Target, the bacterial ribonuclease VapC: MMRVMLDTSAYSAFMRGHPELAHALQQADEIYLNAVIVGELLAGFMRGKYRKKNQLELQQFLASPRVSIVDINEETAERYAVILDALWKAGTPIPTNDIWIAASAMQHGCRLLSADAHYQKVGQIIVGHFEAS

Starting design, a 72-residue minibinder: DAFPYFMLRSMLKSFKAMRKLLEKMIKGEDSKEGKKALKKELKELDKDTKETQKFYEEAKKEYEKEIEEKEQ

Co-folded model of the target and the binder:
């Protein structure tokens, strides 16, 4: 069972045809997002040029049987607290939304696909880092 | 369009739940330094929630306008 989570950077790269992400999603059994990721995508679309096109594409992506939006709950918060404490002790803070995304990935045993170097500071998760083109 | 309105509404519900979870963590935190760090995280969440609320209101207006036009 291969589970991946996409942050905003990974979703955008996939939609642009990034070959590493196309391959990774083809291999994945389950593809996860959480409320933070979806919220960031929609906010970006509202500020952007191709709002209606981007909204339709996300709607179609979320309709795929392998794609799920996972809940943020007390189990997520427990992992959030562990990650935040570790980052604080290391002196390497990252934005709060990135901690919630990392906590969801930890909770569900996902490899987090991201171009964001922030996640390299989070030792509790496996990061599938890629270079944005 | 209905999709952005309903999705943003759902996201705001999730942000409200996240806020409650952070408040619970703050209440259970014994150290002064830990409380300060968690309160900083809560302020960041409130800022993001406020921005998302603005986009939700915009999407709501667009959806209501669409419904109104169809009923005419």
């Amino acid at each position: 069972m291969m589970r991946v989570m996409l942050d905003t950077s990974a979703y955008s790269a996939f939609m642009r045809g990034h070959p590493e992400l196309a391959h990774a999603l083809q291999q994945a059994d389950e593809i996860y997002l959480n409320a933070v990721i979806v919220g960031e995508l929609l906010a970006g679309f509202m500020r952007g040029k191709y709002r209606k096109k981007n909204q339709l594409e996300l709607q179609q992506f979320l309709a795929s049987p392998r794609v799920s939006i996972v809940d943020i709950n007390e189990e997520t918060a427990e992992r959030y607290a562990v990650i935040l404490d570790a980052l604080w002790k290391a002196g390497t803070p990252i934005p709060t939304n990135d901690i919630w995304i990392a906590a969801s990935a930890m909770q569900h045993g996902c490899r987090l696909l991201s171009a964001d170097a922030h996640y390299q500071k989070v030792g509790q998760i496996i990061v599938g880092h890629f270079e944005a083109s | 369009d209905a999709f952005p309105y309903f999705m943003l509404r759902s996201m705001l519900k999730s942000f409200k739940a996240m806020r409650k979870l952070l408040e619970k963590m703050i209440k259970g935190e014994d150290s002064k330094e830990g409380k300060k760090a968690l309160k900083k995280e809560l302020k960041e969440l409130d800022k993001d929630t406020k921005e998302t609320q603005k986009f939700y209101e915009e999407a709501k207006k667009e959806y209501e306008k669409e419904i109104e036009e169809k009923e005419q």

The site on VapC was largely helical. One end offered the nonpolar side chains of A35, V36, V38, L42 and M46, bordered by the positive R47 and R51. The other held the aromatic Y80, W88 and W100, with the acidic D71 and E74 nearby. The binder laid two helices across this surface. All structures and binding outcomes described here were computed, not measured. Each mutant was compared with the parent sequence, meaning the best design up to that point, and its changes were kept only if it did better.

The first mutant combined D to N at position 1 with E to Q at position 62, and was predicted to bind far more weakly. The binder's E62, on its second helix, had formed a salt bridge with the target's R51, which neutral Q62 gave up. Position 1 only grazed the target in either form. The lost charge pair may have contributed, but the two changes could not be separated.

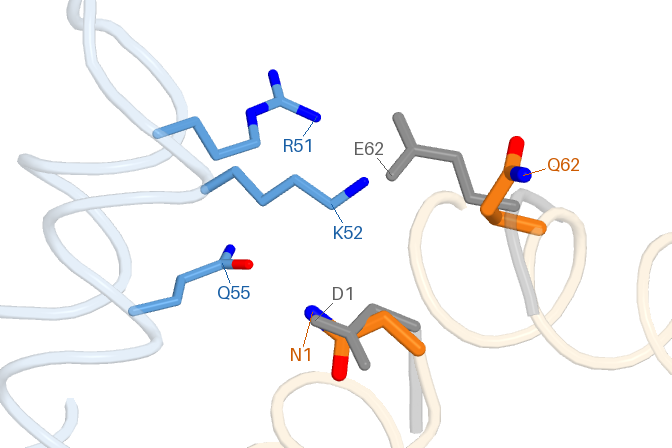
D to N at position 1 and E to Q at position 62 near the target's R51, K52 and Q55, with old side chains gray, new ones orange and target residues blue. In every panel, a dashed line is a polar contact in that particular model; some don't hold up in repeat predictions, and the text doesn't count them.

Modelling F to S at position 3 suggested much poorer binding. Near the start of the binder's first helix, F3 had rested against the target's Q55, L58, Q59 and L62. Small, polar serine made no lasting contact, probably leaving uncovered a patch that suited a broad nonpolar ring.

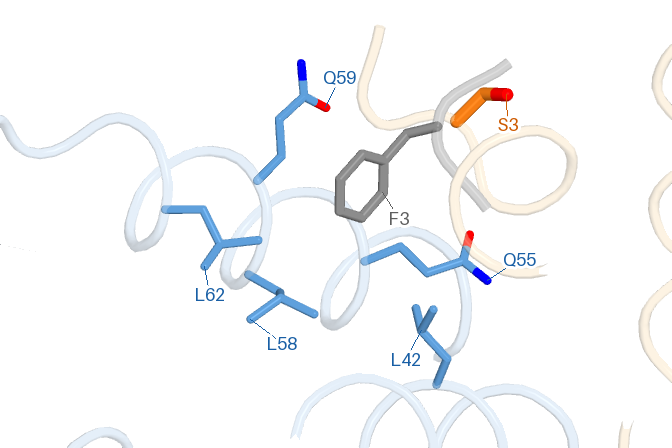
F to S at position 3, beside the target's Q55, L58, Q59 and L62.

A mutant with E to Q at position 41 was judged worse in predicted binding. The binder's E41, in the second helix, had hydrogen-bonded to the target's Y80 and T96 and leaned on L84. Glutamine kept all of this, though the binder's M25 slipped off the target's A81. The local contacts did not explain the decline, but a charged carboxylate may have accepted those hydrogen bonds more strongly than an amide.

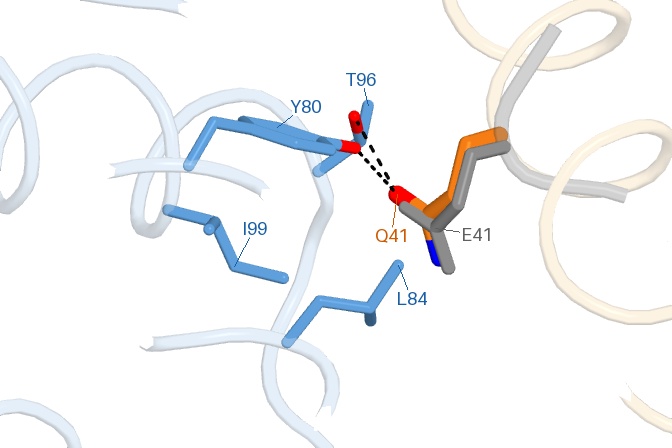
E to Q at position 41, with the target's Y80, L84 and T96.

Changing F to W at position 15 tightened the binder's modelled hold on the target. From the first helix, F15 had touched only the target's V36. Tryptophan kept that contact, spread onto A35 and hydrogen-bonded to the A35 backbone. Its larger ring carries an NH donor that phenylalanine lacks, which plausibly accounted for the gain. This mutant became the parent sequence.

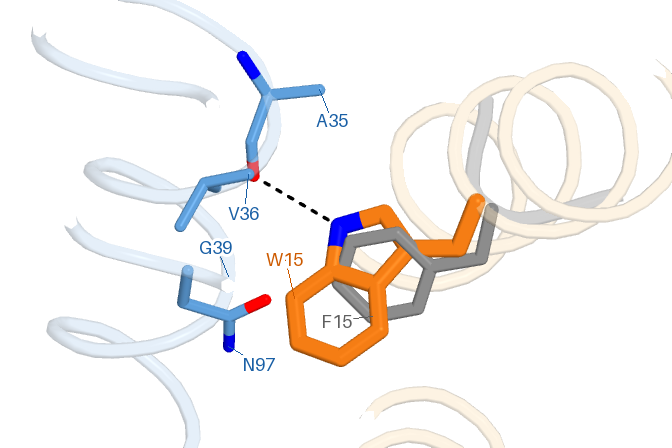
F to W at position 15, next to the target's A35, V36 and G39.

According to the structural model, L to Y at position 21 decreased binding. The binder's L21 had nestled among the target's N73, E74, A77 and W100. With tyrosine, the binder settled in a different orientation and position 21 lost its grip. The hydroxyl-tipped ring may have been hard to accommodate there.

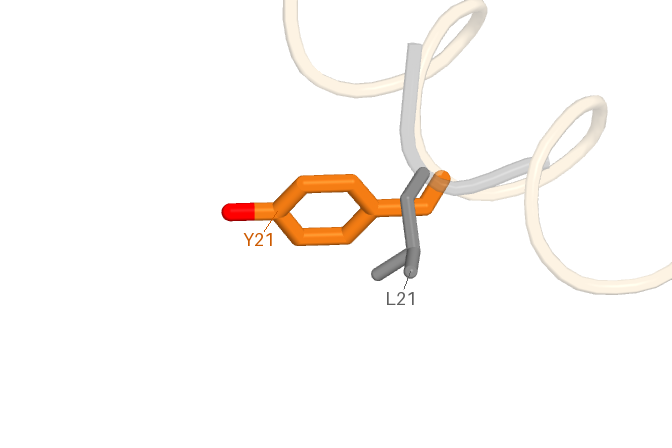
L to Y at position 21, with the old binder laid onto the new pose and no target residue near enough to draw.

With M to I at position 18, predicted recognition of the target was far poorer. The binder's M18, in the first helix, had spanned the target's V36, I72 and W100, whereas isoleucine no longer reached V36. Both side chains are nonpolar, so the pocket probably favored methionine's long, flexible shape.

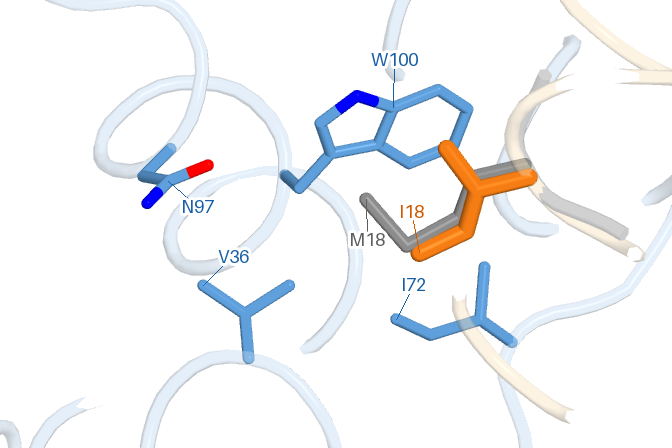
M to I at position 18, among the target's V36, I72 and W100.

The change of E to K at position 62 seemed to hurt binding in the model. It replaced the salt bridge to the target's R51 with a positive charge close to that arginine, presumably turning attraction into repulsion.

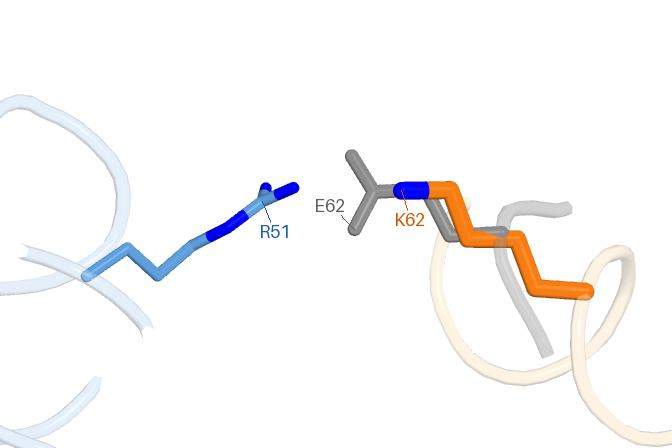
E to K at position 62, near the target's R51.

The prediction for L to Y at position 22 pointed to much weaker binding. The binder's L22 had lain against the target's Y80 and W100. Tyrosine stayed against both and added hydrogen bonds to Y80, T96 and W100. Further down the same helix, however, the binder's W15 lost its hold on the target's A35 and V36. The bulkier residue may have pried the helix away, so that a local gain cost more elsewhere.

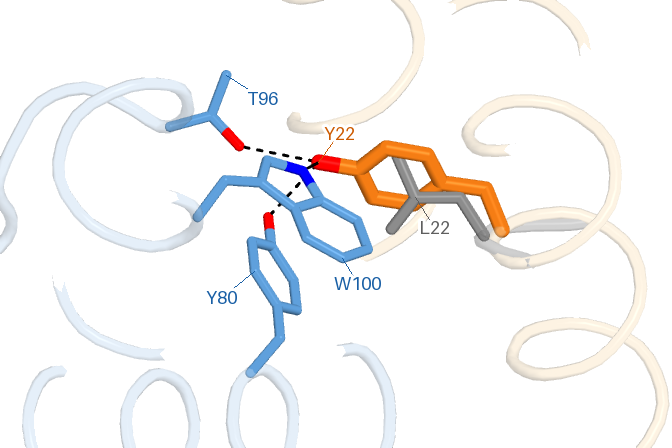
L to Y at position 22, with the target's Y80, T96 and W100.

The mutant pairing E to T at position 51 with E to K at position 58 came out worse in computed binding. The binder's E51 had formed a salt bridge with the target's R47, which threonine merely brushed. The binder's K58 lay more closely against the target's M46 than E58 had, but brought positive charge near the target's R51. The binder's W15 also let go of the target's A35. Either change could have been responsible, since both removed an acid from a basic region.

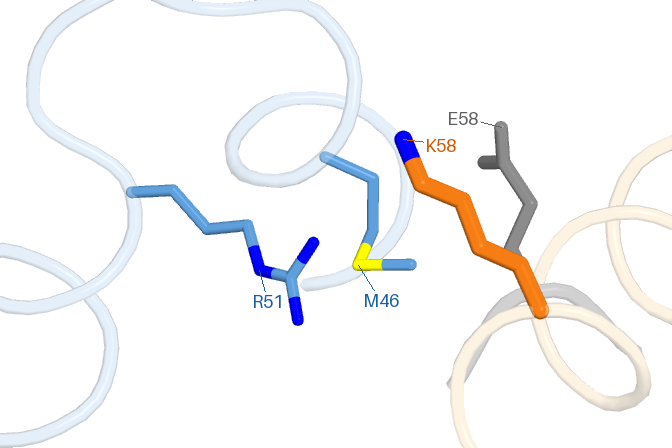
E to K at position 58, beside the target's M46 and R51.

Changing M to F at position 18 together with D to E at position 48 left the predicted hold far looser. In the parent sequence, M18 had contacted the target's V36, I72 and W100, and D48 had hydrogen-bonded to the target's N97. The mutant could not be placed reliably on the target, so its contacts were unknown. A rigid ring or a longer acid might each have fitted badly.

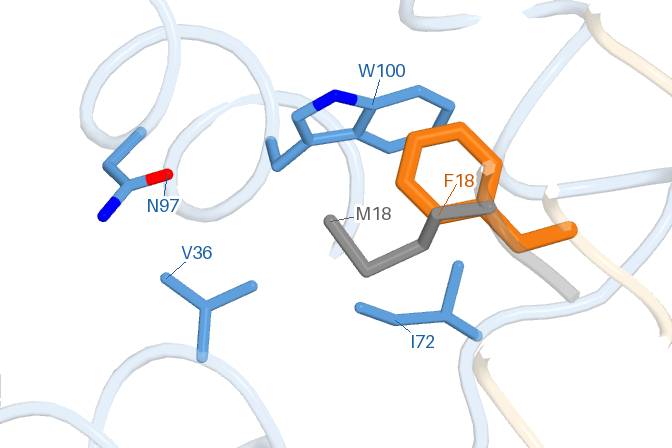
M to F at position 18, with the target's V36, I72 and W100.

In the model, D to N at position 48 left binding essentially unaffected. The binder's N48 made the same hydrogen bond to the target's N97 as D48 had, suggesting that a short polar group served here with or without a charge. The parent sequence kept its aspartate.

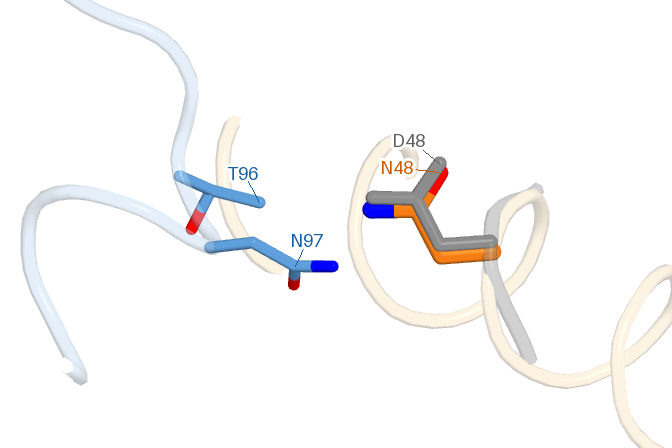
D to N at position 48, near the target's T96 and N97.

In the mutant with L to R at position 21 and L to Y at position 38, computed recognition was poorer. The binder again shifted, and neither new residue engaged the target consistently. The binder's L38 had only skimmed the target's L84, whereas L21 had been well seated by the target's A77 and W100. The echo of the tyrosine mutant made position 21 the likelier cause, without proving it.

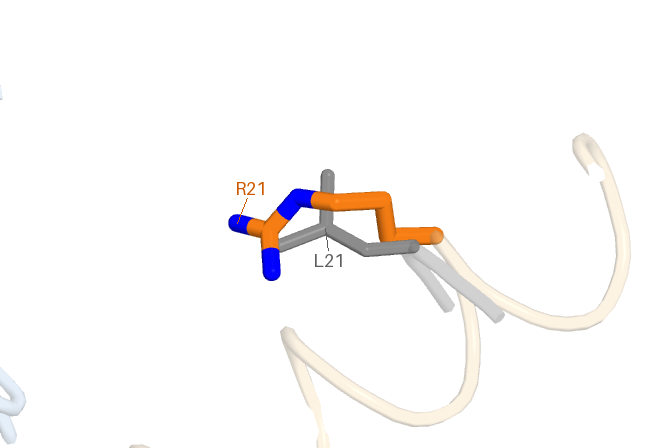
L to R at position 21, with the old binder laid onto the new pose and no target residue within drawing range.

Changing F to M at position 55 appeared to weaken modelled binding. In the second helix, F55 had covered the target's A43, M46 and R47. Methionine missed R47, and the binder's W15 lost touch with the target's A35. A flat aromatic face can lie along an arginine, which may have been phenylalanine's advantage.

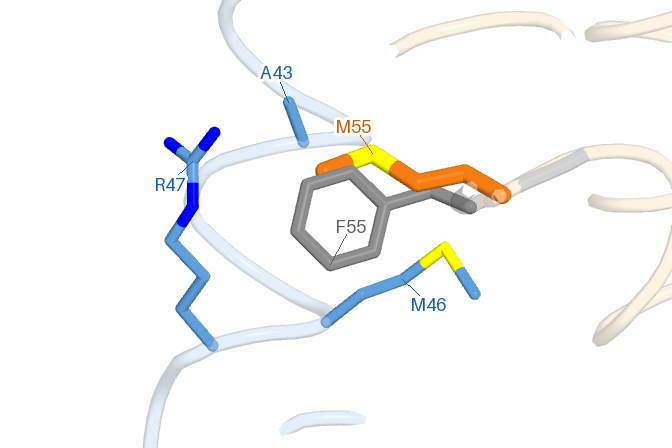
F to M at position 55, against the target's A43, M46 and R47.

The calculation for M to Y at position 7 with E to Q at position 41 suggested much poorer binding. The binder's M7 had sat against the target's nonpolar V38, L42 and I69, and E41 had bonded to the target's Y80 and T96. No trustworthy arrangement emerged for the mutant. Because Q41 alone had done less harm, a large, polar-tipped ring at position 7 probably added to the damage.

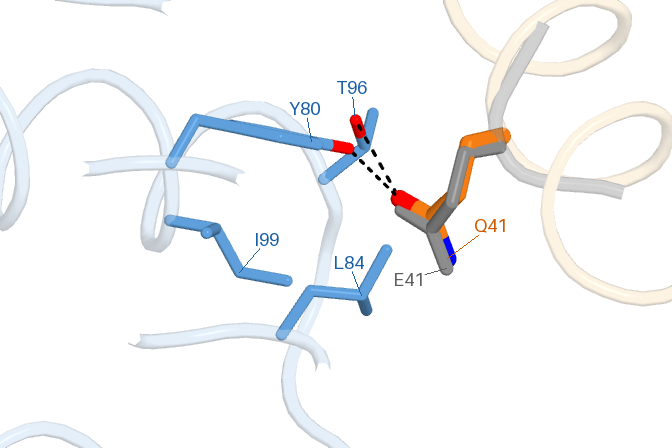
E to Q at position 41, shown with the target's Y80, L84 and T96.

A mutant carrying A to K at position 17 and A to V at position 37 was judged better in predicted binding. The binder's A17 had made no regular contact. Lysine reached out from the first helix to form a salt bridge with the target's D71, hydrogen-bond to the I72 backbone and lie along N73. On the second helix, V37 kept alanine's contact with the target's W88 and added L84. Both changes matched their surroundings chemically, though neither was tested alone. This mutant became the parent sequence.

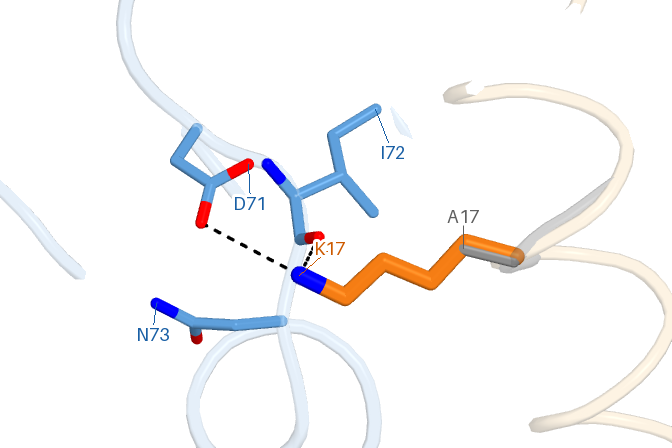
A to K at position 17, beside the target's D71, I72 and N73.

Changing L to F at position 21 along with E to D at position 41 left the modelled hold about as it was, and neither change was kept. The binder's F21 met the same target residues as leucine, N73, E74, A77 and W100. This hinted that the trouble with tyrosine and arginine had been their polar ends more than bulk. The shorter D41 kept its charge and the hydrogen bond to the target's Y80, but lost the bond to T96 and the contact with L84. The two effects could have offset each other.

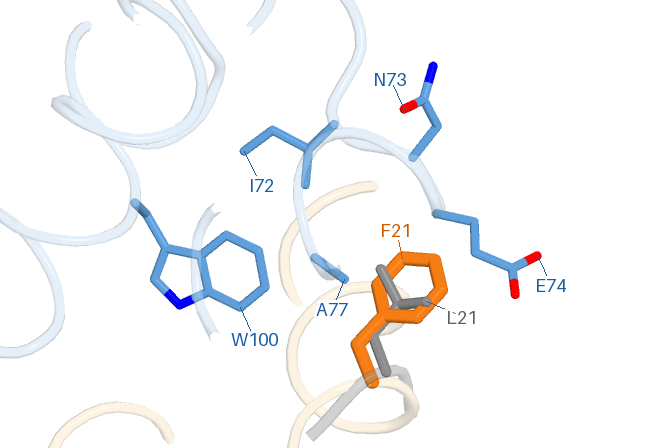
L to F at position 21, among the target's N73, E74, A77 and W100.

According to the prediction, E to S at position 41 with T to N at position 52 reduced binding. The binder's S41 still hydrogen-bonded to the target's Y80 and T96 but fell short of L84. Position 52 stayed at the fringe of the interface, while the binder's M11 lost the target's G39 and W15 lost the target's A35. The result fitted a preference for an acid at position 41, although N52 could have contributed.

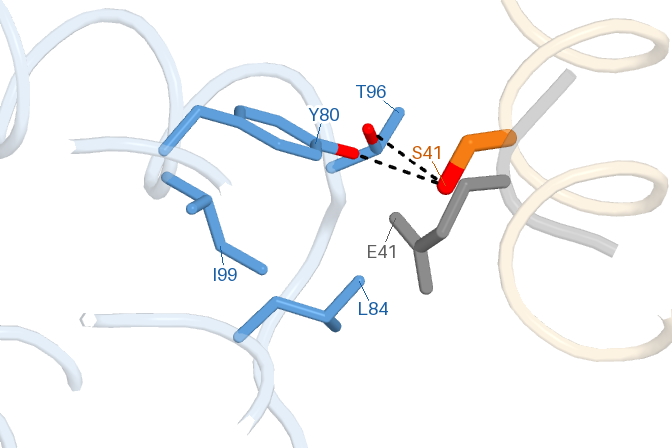
E to S at position 41, near the target's Y80, L84 and T96.

With M to T at position 11, predicted recognition roughly equalled that of the parent sequence, which was retained. The binder's M11 had touched the target's A35, V38 and G39, and threonine kept only G39. The lost contacts evidently counted for little in the model.

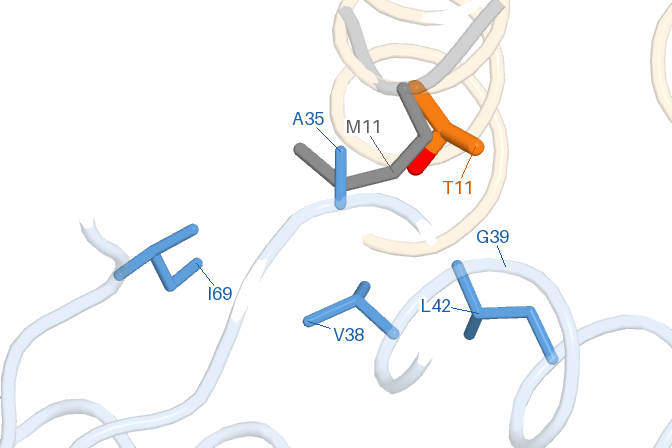
M to T at position 11, with the target's A35, V38 and G39.

The best design overall carried F to W at position 15, A to K at position 17 and A to V at position 37. It was predicted to bind far better than the starting design, with a confidently modelled interface.

Final design: DAFPYFMLRSMLKSWKKMRKLLEKMIKGEDSKEGKKVLKKELKELDKDTKETQKFYEEAKKEYEKEIEEKEQ

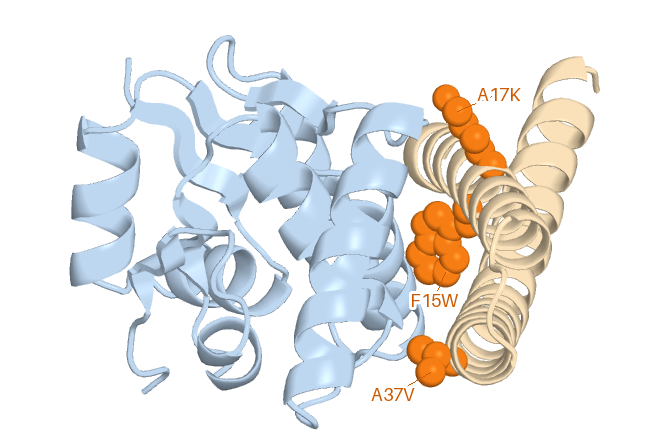
The whole final complex, with the target pale blue, the binder pale orange and the side chains that differ from the start as orange spheres.

Against this target, the predictions favored a first helix with well-fitted nonpolar side chains: an aromatic ring at position 3, methionine at 18 and probably 7, leucine or perhaps phenylalanine at 21, and leucine at 22. Tryptophan at 15 supplied both surface and a hydrogen bond to the target's backbone. Lysine at 17, facing the target's D71, and valine at 37, by the target's L84 and W88, were favored as a pair.

On the second helix, the predictions favored phenylalanine at 55, an acid at 41 for the target's Y80 and T96, and an acid at 62, probably also at 51 and 58, toward the target's R47 and R51. Position 48 accepted aspartate or asparagine, and position 11 tolerated threonine. They argued against positive charge near the target's R51, a small polar residue at 3, branching at 18, polar ends at 21, and tyrosine at 22, whose extra hydrogen bonds came at the expense of contacts elsewhere.